# Antibody mutations at the surface of an Mcm6 winged-helix protein

Target, an Mcm6 C-terminal winged-helix domain-containing protein from Strongyloidea (possibly one domain of it): MIDPSKLKITFEKYKRLADMLVLHMRSDEEGVDEEEYEGVRQDSLIDWYLEMIEGDLESEEDLNIQRTICQRVIRRLVTEDHVLIEMDSDEKNPLLCVHPNYVVTDQ

Starting antibody Fv: VH: QVQLVESGGGSVQPGRSLRLSCEASGFEFSKNRMHWVRQPPGKGLEWVSSIRRLGFGKAYADSVKGRFTISRDNARNSLYLQMNSLRLEDTAFYYCAKEESEGGVARREYLYWGQGTLVTVSS VL: QSVLTQPPSASGTPGQRVTISCSGSSSQFRNNFRYWYQQLPGTAPKLLIYRNNNPYSGVPDRFSGSRSGTSASLAISGLRSEDEADYYCAAIGDSPRRTIVFGTGTKVTVL

The two are predicted to dock like this:
């Protein structure tokens, strides 16, 4: 059970998290021919993110908080900001890719 | 040289407990996700449990959830599996496995295996 | 739950080509990487192929892997007696907490 106040993040933190995900996905894309690239499963993307940040955490509760935050950020990137595209209709664990025209910008 | 050495297997009656250990060497243990995988004699492989590199995230197969607990002690380079309420169907070789999980463009999501320890649950 | 189905056995004579299928039970496996492990009699499994078609270090080039949709295949060309073993495919399973799904296993016999 997660305290709702722990899920609140600033836009700056949102942008940093989003950039981490997108840069990772772009790096993954570069390892495959463009015509054969199929995307990254949402759960795999989240798992990668949690692996990257575990050293900054102090508890399993912290990890679960960050998992929930990452899920929410991905949903916003798909549904509101349109940075990520769902490549299939799997509602629980969609296949994701970065929008072809999106460019990660430095602040 | 990477080594994973399991111990703690043995014969026990149903309902009893065993604790398996895995001693790791030849790599930086605290940087790797670890797994337990089991194999009933003469049968196929079944994933049992995993634990993230610092122990903050754990996962279990449905068949063992609530009965088995994975843990690690990074200072001792040791992985553990506490097995409670053992059943006949838990009889298997239990393997300690190291997940290769280096970042970068080539995600390597495969296992390096120990030699296993036998757990026999019988009346 | 997700299931990776393999034929229970396959056989060939020395020099022949043997293929082993690995079929996913759901669309989730369509885009998951497949891994292949060889288990020689009385030993622990060892990695052969990672991420669909990449041979692990030291694996002979007569072992190859491929994936199409939810199905994957391991091919052993130039079959040798030392290839007699059990073979397992694997993939990352469906879970918010990373799991692994192993295939049902295939015993390869050299005739």
């Amino acid at each position: 059970m997660i305290d709702p106040s722990k899920l609140k993040i600033t836009f700056e933190k949102y942008k940093r998290l989003a950039d981490m995900l997108v840069l990772h996905m772009r790096s993954d894309e570069e390892g495959v021919d463009e015509e054969e690239y199929e995307g990254v499963r949402q759960d795999s993307l989240i798992d990668w993110y949690l692996e990257m940040i575990e050293g900054d955490l102090e508890s399993e509760e912290d990890l679960n908080i960050q998992r929930t935050i990452c899920q929410r950020v991905i949903r916003r990137l798909v549904t509101e900001d349109h940075v990520l595209i769902e490549m299939d209709s799997d509602e629980k664990n969609p296949l994701l890719c970065v929008h072809p025209n999106y460019v990660v910008t430095d602040q | 040289q990477v080594q994973l050495v399991e111990s703690g297997g043995g014969s026990v009656q149903p309902g009893r407990s065993l604790r398996l250990s895995c001693e790791a060497s030849g790599f930086e243990f605290s940087k790797n996700r670890m797994h337990w995988v089991r194999q009933p004699p003469g049968k196929g492989l079944e994933w049992v449990s995993s634990i993230r590199r610092l122990g903050f995230g754990k996962a279990y197969a449905d068949s063992v959830k609530g009965r088995f607990t994975i843990s690690r002690d990074n200072a001792r380079n040791s992985l553990y599996l506490q097995m409670n309420s053992l059943r006949l169907e838990d009889t298997a070789f239990y393997y300690c496995a190291k997940e290769e999980s280096e970042g970068g463009v080539a995600r390597r999501e495969y296992l390096y295996w120990g030699q296993g320890t036998l757990v026999t649950v019988s009346s | 739950q997700s299931v990776l189905t393999q034929p229970p056995s396959a056989s060939g004579t020395p020099g022949q080509r043997v293929t082993i299928s690995c079929s996913g039970s759901s669309s989730q496996f369509r885009n998951n990487f497949r891994y292949w492990y060889q288990q020689l009699p009385g030993t622990a499994p060892k990695l052969l192929i990672y991420r669909n078609n990449n041979p692990y270090s030291g694996v002979p080039d007569r072992f190859s892997g491929s994936r199409s949709g939810t199905s994957a295949s391991l091919a052993i060309s130039g079959l040798r007696s030392e290839d007699e073993a059990d073979y397992y495919c694997a993939a990352i399973g469906d879970s918010p907490r990373r799991t692994i799904v192993f295939g049902t296993g295939t015993k390869v016999t050299v005739l």

HC and LC mark the antibody's heavy and light chains, and residues with neither label belong to the target. Numbering runs sequentially along each chain. Every structure here was modeled and every outcome predicted, with nothing measured.

The site was largely acidic, with Asp47, Glu51 and Glu54 along one helical stretch. Nearby lay a loop carrying Leu57, Glu58 and Ser59, followed by helical Leu63 and Arg67. HC Arg33, HC Arg52 and HC Arg53 formed salt bridges to the acidic helix, while the light chain reached Glu38 and Asp47. The starting design served as the current lead until a step improved on it.

## The acidic helix and its edge

In step 1, tyrosine in place of HC Leu54 shifted predicted binding sharply for the worse. This CDR-H2 leucine had rested against Glu54 and hydrogen-bonded to it through the backbone. The variant had no reliable pose, but a large ring may have been too bulky so near the helix.

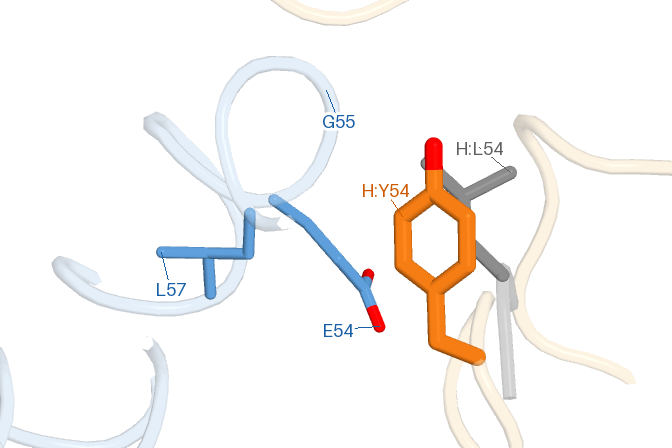
Tyrosine in place of HC Leu54, with the old side chain gray, the new one orange, and target Glu54, Gly55 and Leu57 blue. These views use one predicted model apiece and draw its polar contacts as dashes; the discussion ignores those that don't recur across predictions.

In step 2, leucine in place of HC Arg52 yielded a binder predicted to grip far less firmly than the current lead. The arginine had formed salt bridges with Asp47 and Glu51 and lain against Leu50, Glu54 and Leu63. The variant could not be placed with confidence. Losing those bridges probably outweighed any relief from repulsion by nearby Arg67.

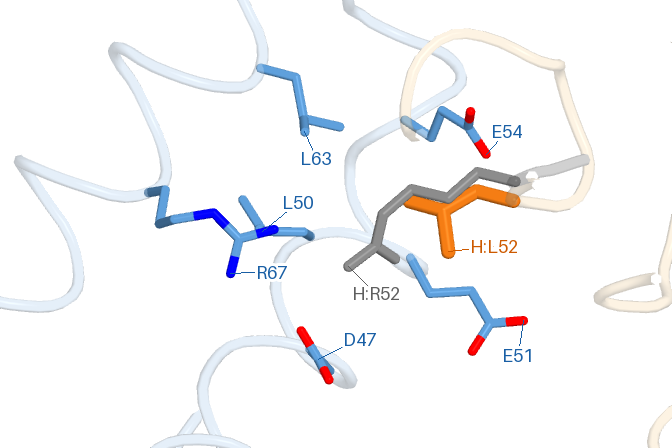
Leucine in place of HC Arg52, among target Asp47, Leu50, Glu51, Glu54, Leu63 and Arg67.

Step 3 put serine in place of LC Asn31, and predicted affinity was about maintained. The CDR-L1 asparagine had hydrogen-bonded to Glu38 and touched Leu95, whereas serine only grazed Arg41. The old contacts apparently contributed little, and the mutation was not kept.

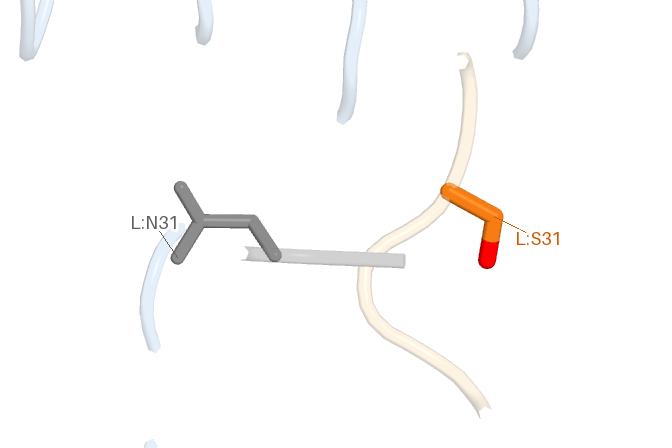
Serine in place of LC Asn31, with the old binder laid onto the new pose and no target residue near enough to draw.

In step 4, glutamine in place of HC Gly55 moved modeled binding in a strongly unfavorable direction. The glycine backbone had hydrogen-bonded to Glu54, and no dependable pose emerged after the change. Glycine permits turns that other residues resist, which this loop may have needed.

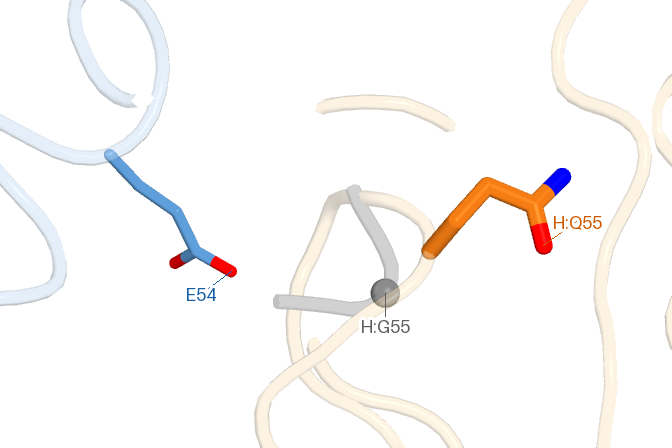
Glutamine in place of HC Gly55, beside target Glu54.

Step 5 combined tyrosine in place of HC Arg33 with methionine in place of LC Arg97, giving a much weaker predicted grip. HC Arg33 had paired with Asp47 and Glu51, while LC Arg97 had sat near the like-charged Arg67. The lost salt bridges were a plausible cause, but the pose was uncertain and neither mutation was tested alone.

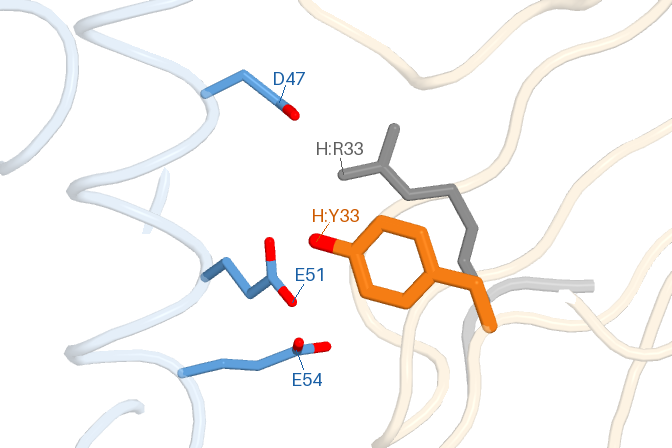
Tyrosine in place of HC Arg33, near target Asp47, Glu51 and Glu54.

Step 6 introduced lysine in place of HC Arg52 and tryptophan in place of LC Pro96. Computed affinity worsened greatly, leaving no trustworthy pose. Lysine kept the charge that had paired with Asp47 and Glu51, but lacked arginine's reach and broad hydrogen-bonding head. The proline had only brushed Asp43 and Arg67, though a bulky replacement could also have disturbed CDR-L3.

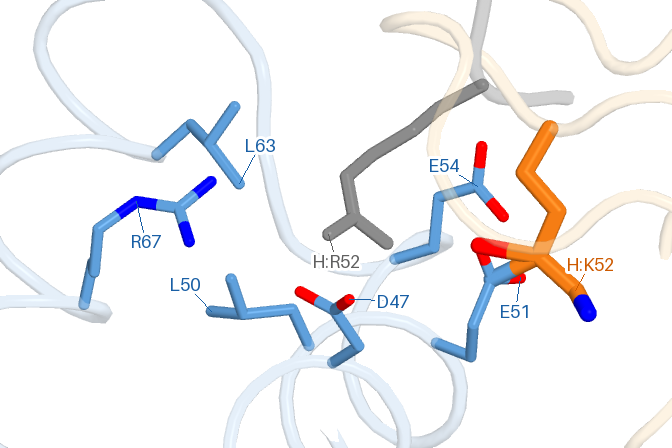
Lysine in place of HC Arg52, surrounded by target Asp47, Leu50, Glu51, Glu54, Leu63 and Arg67.

## The Leu57 loop and the surrounding acids

In step 7, aspartate in place of HC Phe56 shifted predicted binding very unfavorably. The phenylalanine had lain across Glu54, Leu57, Glu58 and Ser59. The new arrangement was unresolved, but aspartate presumably removed nonpolar contact while bringing negative charge to an already acidic surface.

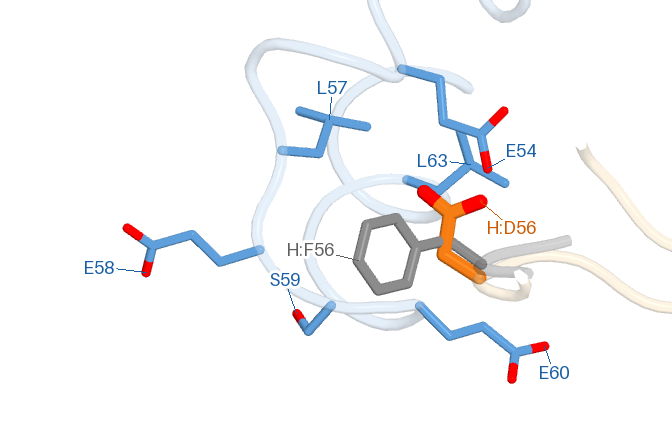
Aspartate in place of HC Phe56, laid onto the earlier pose beside target Glu54, Leu57, Glu58, Ser59, Glu60 and Leu63.

In step 8, alanine in place of LC Arg51 gave a binder expected to grip about as firmly as the current lead. This CDR-L2 arginine had scarcely reached Asp28, and alanine made no consistent contact. The charge seemed dispensable, and the lead was unchanged.

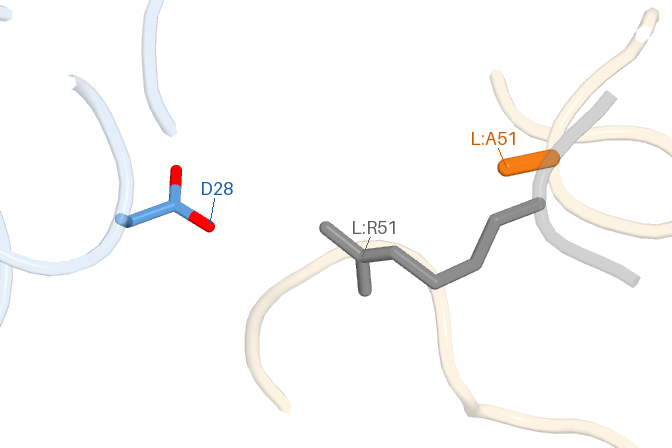
Alanine in place of LC Arg51, near target Asp28.

Step 9 put arginine in place of LC Ser95, and predicted affinity worsened. The serine had made glancing contact with Asp43. Although arginine might have paired with that acid, no convincing pose formed, and the contacts did not explain the loss.

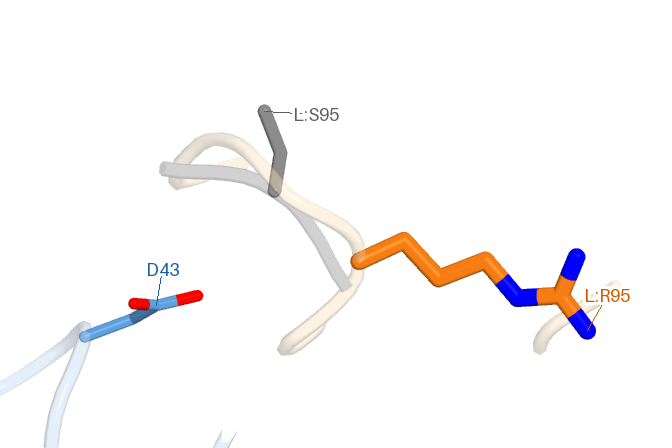
Arginine in place of LC Ser95, beside target Asp43.

In step 10, proline in place of HC Arg33 shifted modeled binding far for the worse. Proline could not reproduce the salt bridges to Asp47 and Glu51, and the variant's placement was doubtful. This suggested that the arginine mattered, although proline could also have distorted CDR-H1.

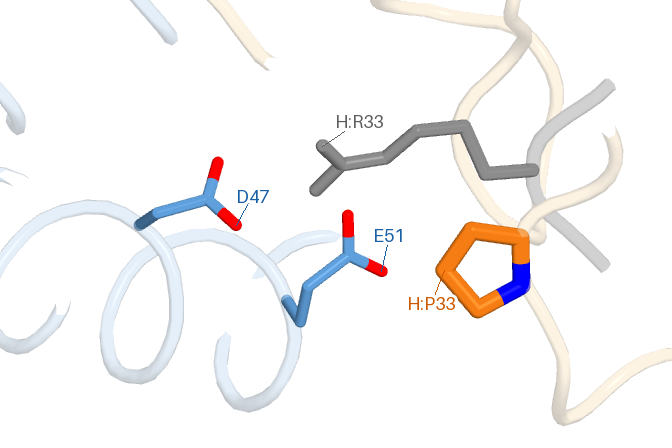
Proline in place of HC Arg33, with target Asp47 and Glu51.

Step 11 paired alanine in place of HC Gly55 with tyrosine in place of HC Phe56, yielding a far looser predicted grip. Both original residues had made backbone hydrogen bonds to Glu54, and the variant had no well-defined pose. A need for glycine would fit step 4, but tyrosine's added hydroxyl could also have contributed.

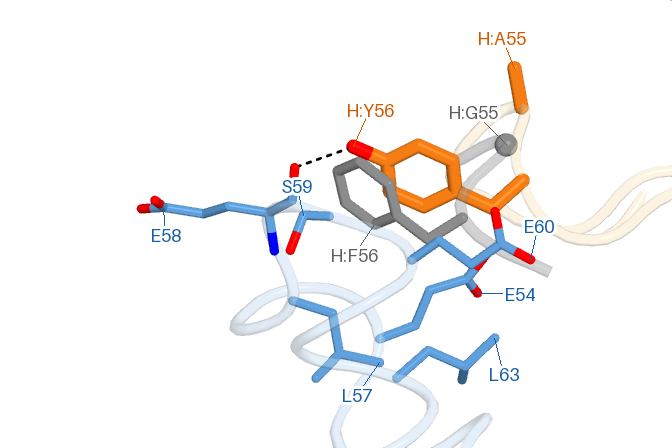
Alanine in place of HC Gly55 and tyrosine in place of HC Phe56, near target Glu54, Leu57, Glu58, Ser59, Glu60 and Leu63.

Step 12 brought serine in place of HC Leu54 and isoleucine in place of HC Phe56. Predicted affinity improved, and this variant became the current lead. Serine kept the backbone hydrogen bond to Glu54 and added one from its side chain. Isoleucine lost phenylalanine's backbone bond and Glu58 contact, but retained packing against Glu54, Leu57 and Ser59 and reached Leu63.

The pose also shifted. HC Arg52 exchanged its Glu51 salt bridge for one with Glu54, HC Arg33 lost its bridge to Glu51, and HC Gly55 lost its bond to Glu54. HC Glu109 gained a hydrogen bond to Ser44, while HC Glu99 approached the like-charged Asp47. A small donor beside the acid and a branched hydrocarbon beside the leucines plausibly suited the site, but neither could be credited alone.

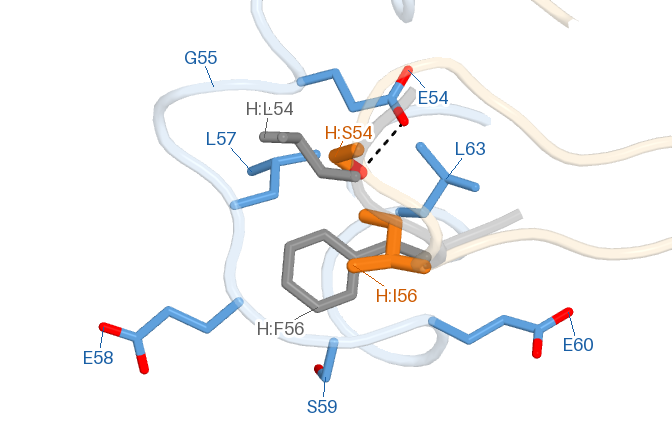
Serine in place of HC Leu54 and isoleucine in place of HC Phe56, with target residues including Glu54, Leu57, Ser59 and Leu63.

## The CDR3 loops and neighboring CDR-H2

In step 13, isoleucine in place of HC Ala106 shifted the current lead's predicted binding unfavorably. Alanine had made no steady contact, and isoleucine merely skimmed Asp28. The binder moved, gaining a salt bridge from LC Arg67 to Glu38 but losing hydrogen bonds from HC Arg53 to the Glu51 backbone and from HC Glu109 to Ser44. Accommodating the extra bulk may have cost more than it returned.

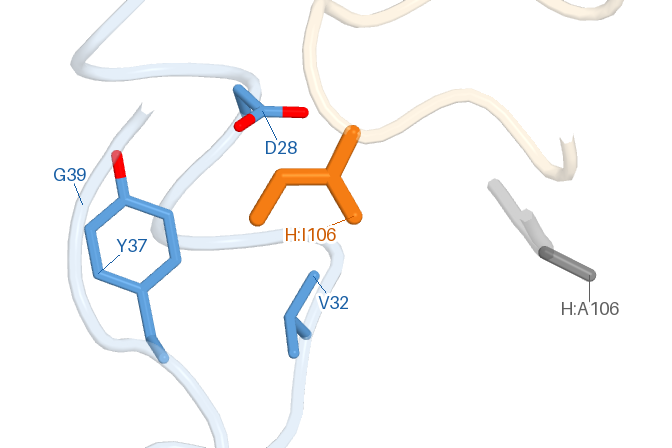
Isoleucine in place of HC Ala106, with the old binder laid onto the new pose near target Asp28, Val32, Tyr37 and Gly39.

In step 14, glutamate in place of LC Pro96 yielded a binder predicted to grip more firmly, and it became the current lead. Proline had by then been resting against Arg67. Glutamate kept that contact and added a salt bridge, the likeliest source of the gain. Elsewhere, HC Val105 met Asp28, LC Asn31 met Arg41 and LC Arg97 met Asp43, while LC Phe33 and LC Arg98 lost packing against Leu95 and Asp47, respectively.

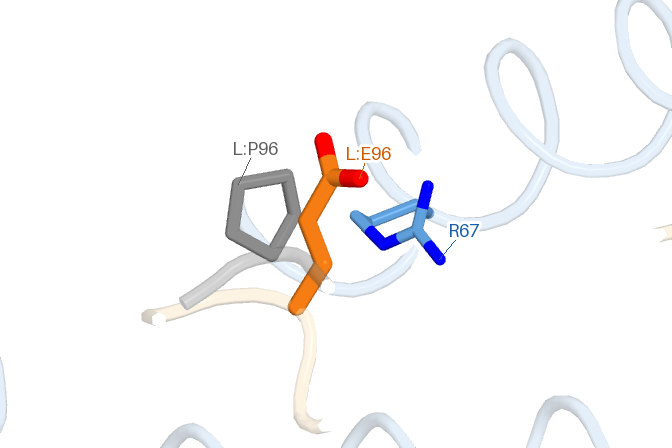
Glutamate in place of LC Pro96, beside target Arg67.

Step 15 introduced valine in place of HC Gly57 and asparagine in place of HC Arg107. Computed affinity fell steeply. Faint contact between glycine and Glu60 gave way to valine lying against Leu63, and the arginine's slight contacts with Ser44 and Trp48 became a slight one with Asp28. HC Arg33 regained its Glu51 bridge, but HC Arg52 lost both Glu54 and Leu63. Valine may have displaced HC Arg52, though the lost CDR-H3 charge could also have mattered.

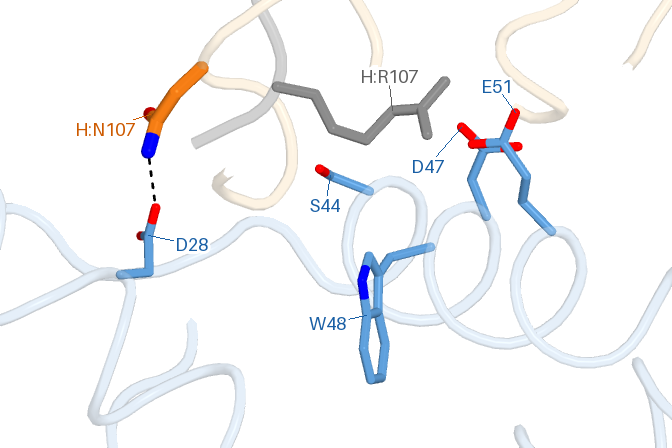
Asparagine in place of HC Arg107, near target Asp28, Ser44, Asp47, Trp48 and Glu51.

In step 16, arginine in place of HC Ser101 left predicted binding about where it was. Serine had hardly touched Glu51, whereas arginine lay against it and formed a salt bridge. The accompanying loss of contact between HC Val105 and Asp28, or the cost of stripping water from the charges, may have offset that bridge. The mutation was not carried forward.

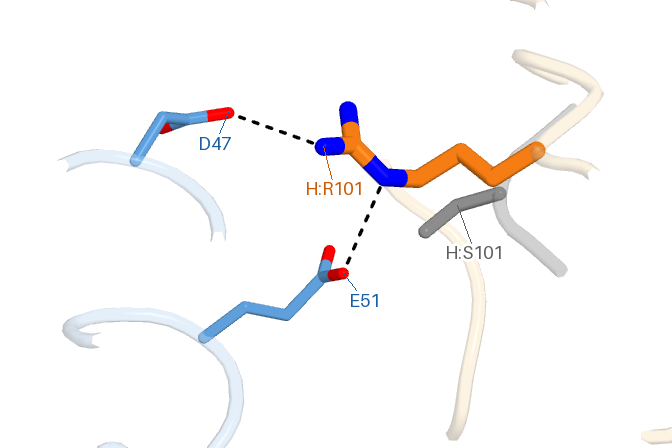
Arginine in place of HC Ser101, beside target Asp47 and Glu51.

Step 17 put tyrosine in place of both HC Ile56 and LC Arg97, giving a weaker predicted grip than the current lead. The HC tyrosine gave up Glu54, Leu57 and Leu63, lying along Glu58, Ser59 and Glu60 and hydrogen-bonding to the Glu58 backbone. The LC tyrosine found no lasting partner where arginine had touched Asp43, Ser44 and Asp47. The pose shifted, and gains such as a bridge from LC Arg98 to Asp47 apparently did not compensate. Either mutation could have been responsible.

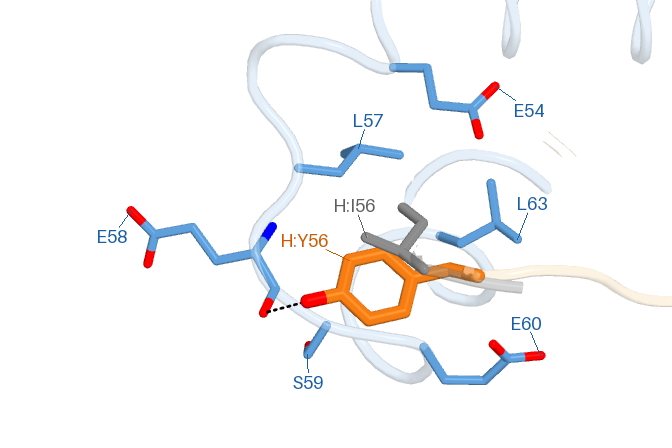
Tyrosine in place of HC Ile56, near target Glu54, Leu57, Glu58, Ser59, Glu60 and Leu63.

## The whole interface

The best design came from step 14 and carried HC Ser54, HC Ile56 and LC Glu96. Its predicted binding was far better than the starting design's, with moderate confidence in the modeled interface.

Its sequence: VH: QVQLVESGGGSVQPGRSLRLSCEASGFEFSKNRMHWVRQPPGKGLEWVSSIRRSGIGKAYADSVKGRFTISRDNARNSLYLQMNSLRLEDTAFYYCAKEESEGGVARREYLYWGQGTLVTVSS VL: QSVLTQPPSASGTPGQRVTISCSGSSSQFRNNFRYWYQQLPGTAPKLLIYRNNNPYSGVPDRFSGSRSGTSASLAISGLRSEDEADYYCAAIGDSERRTIVFGTGTKVTVL

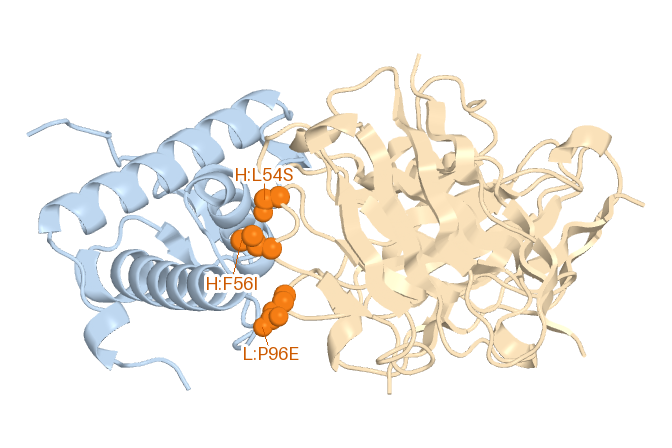
The whole final complex, with the target pale blue, the binder pale orange, and side chains that differ from the start as orange spheres.

The predictions favored arginines facing the acidic helix: HC Arg33 at Asp47, HC Arg52 at Asp47 and Glu54, and HC Arg53, which was never varied, at Glu51. They also favored a small hydrogen-bond donor at HC position 54 together with a branched nonpolar residue at HC position 56, against Leu57 and Leu63. At LC position 96, they preferred an acid to meet the target's Arg67.

They disfavored replacing HC Arg33, HC Arg52 or HC Gly55, placing an acid at HC position 56, and adding bulk at HC position 54, HC position 106 or LC position 95. Tyrosine at HC position 56 and valine at HC position 57 were also suspect, though tested only alongside other mutations. Even on this acidic target, extra positive charge brought no predicted gain by itself.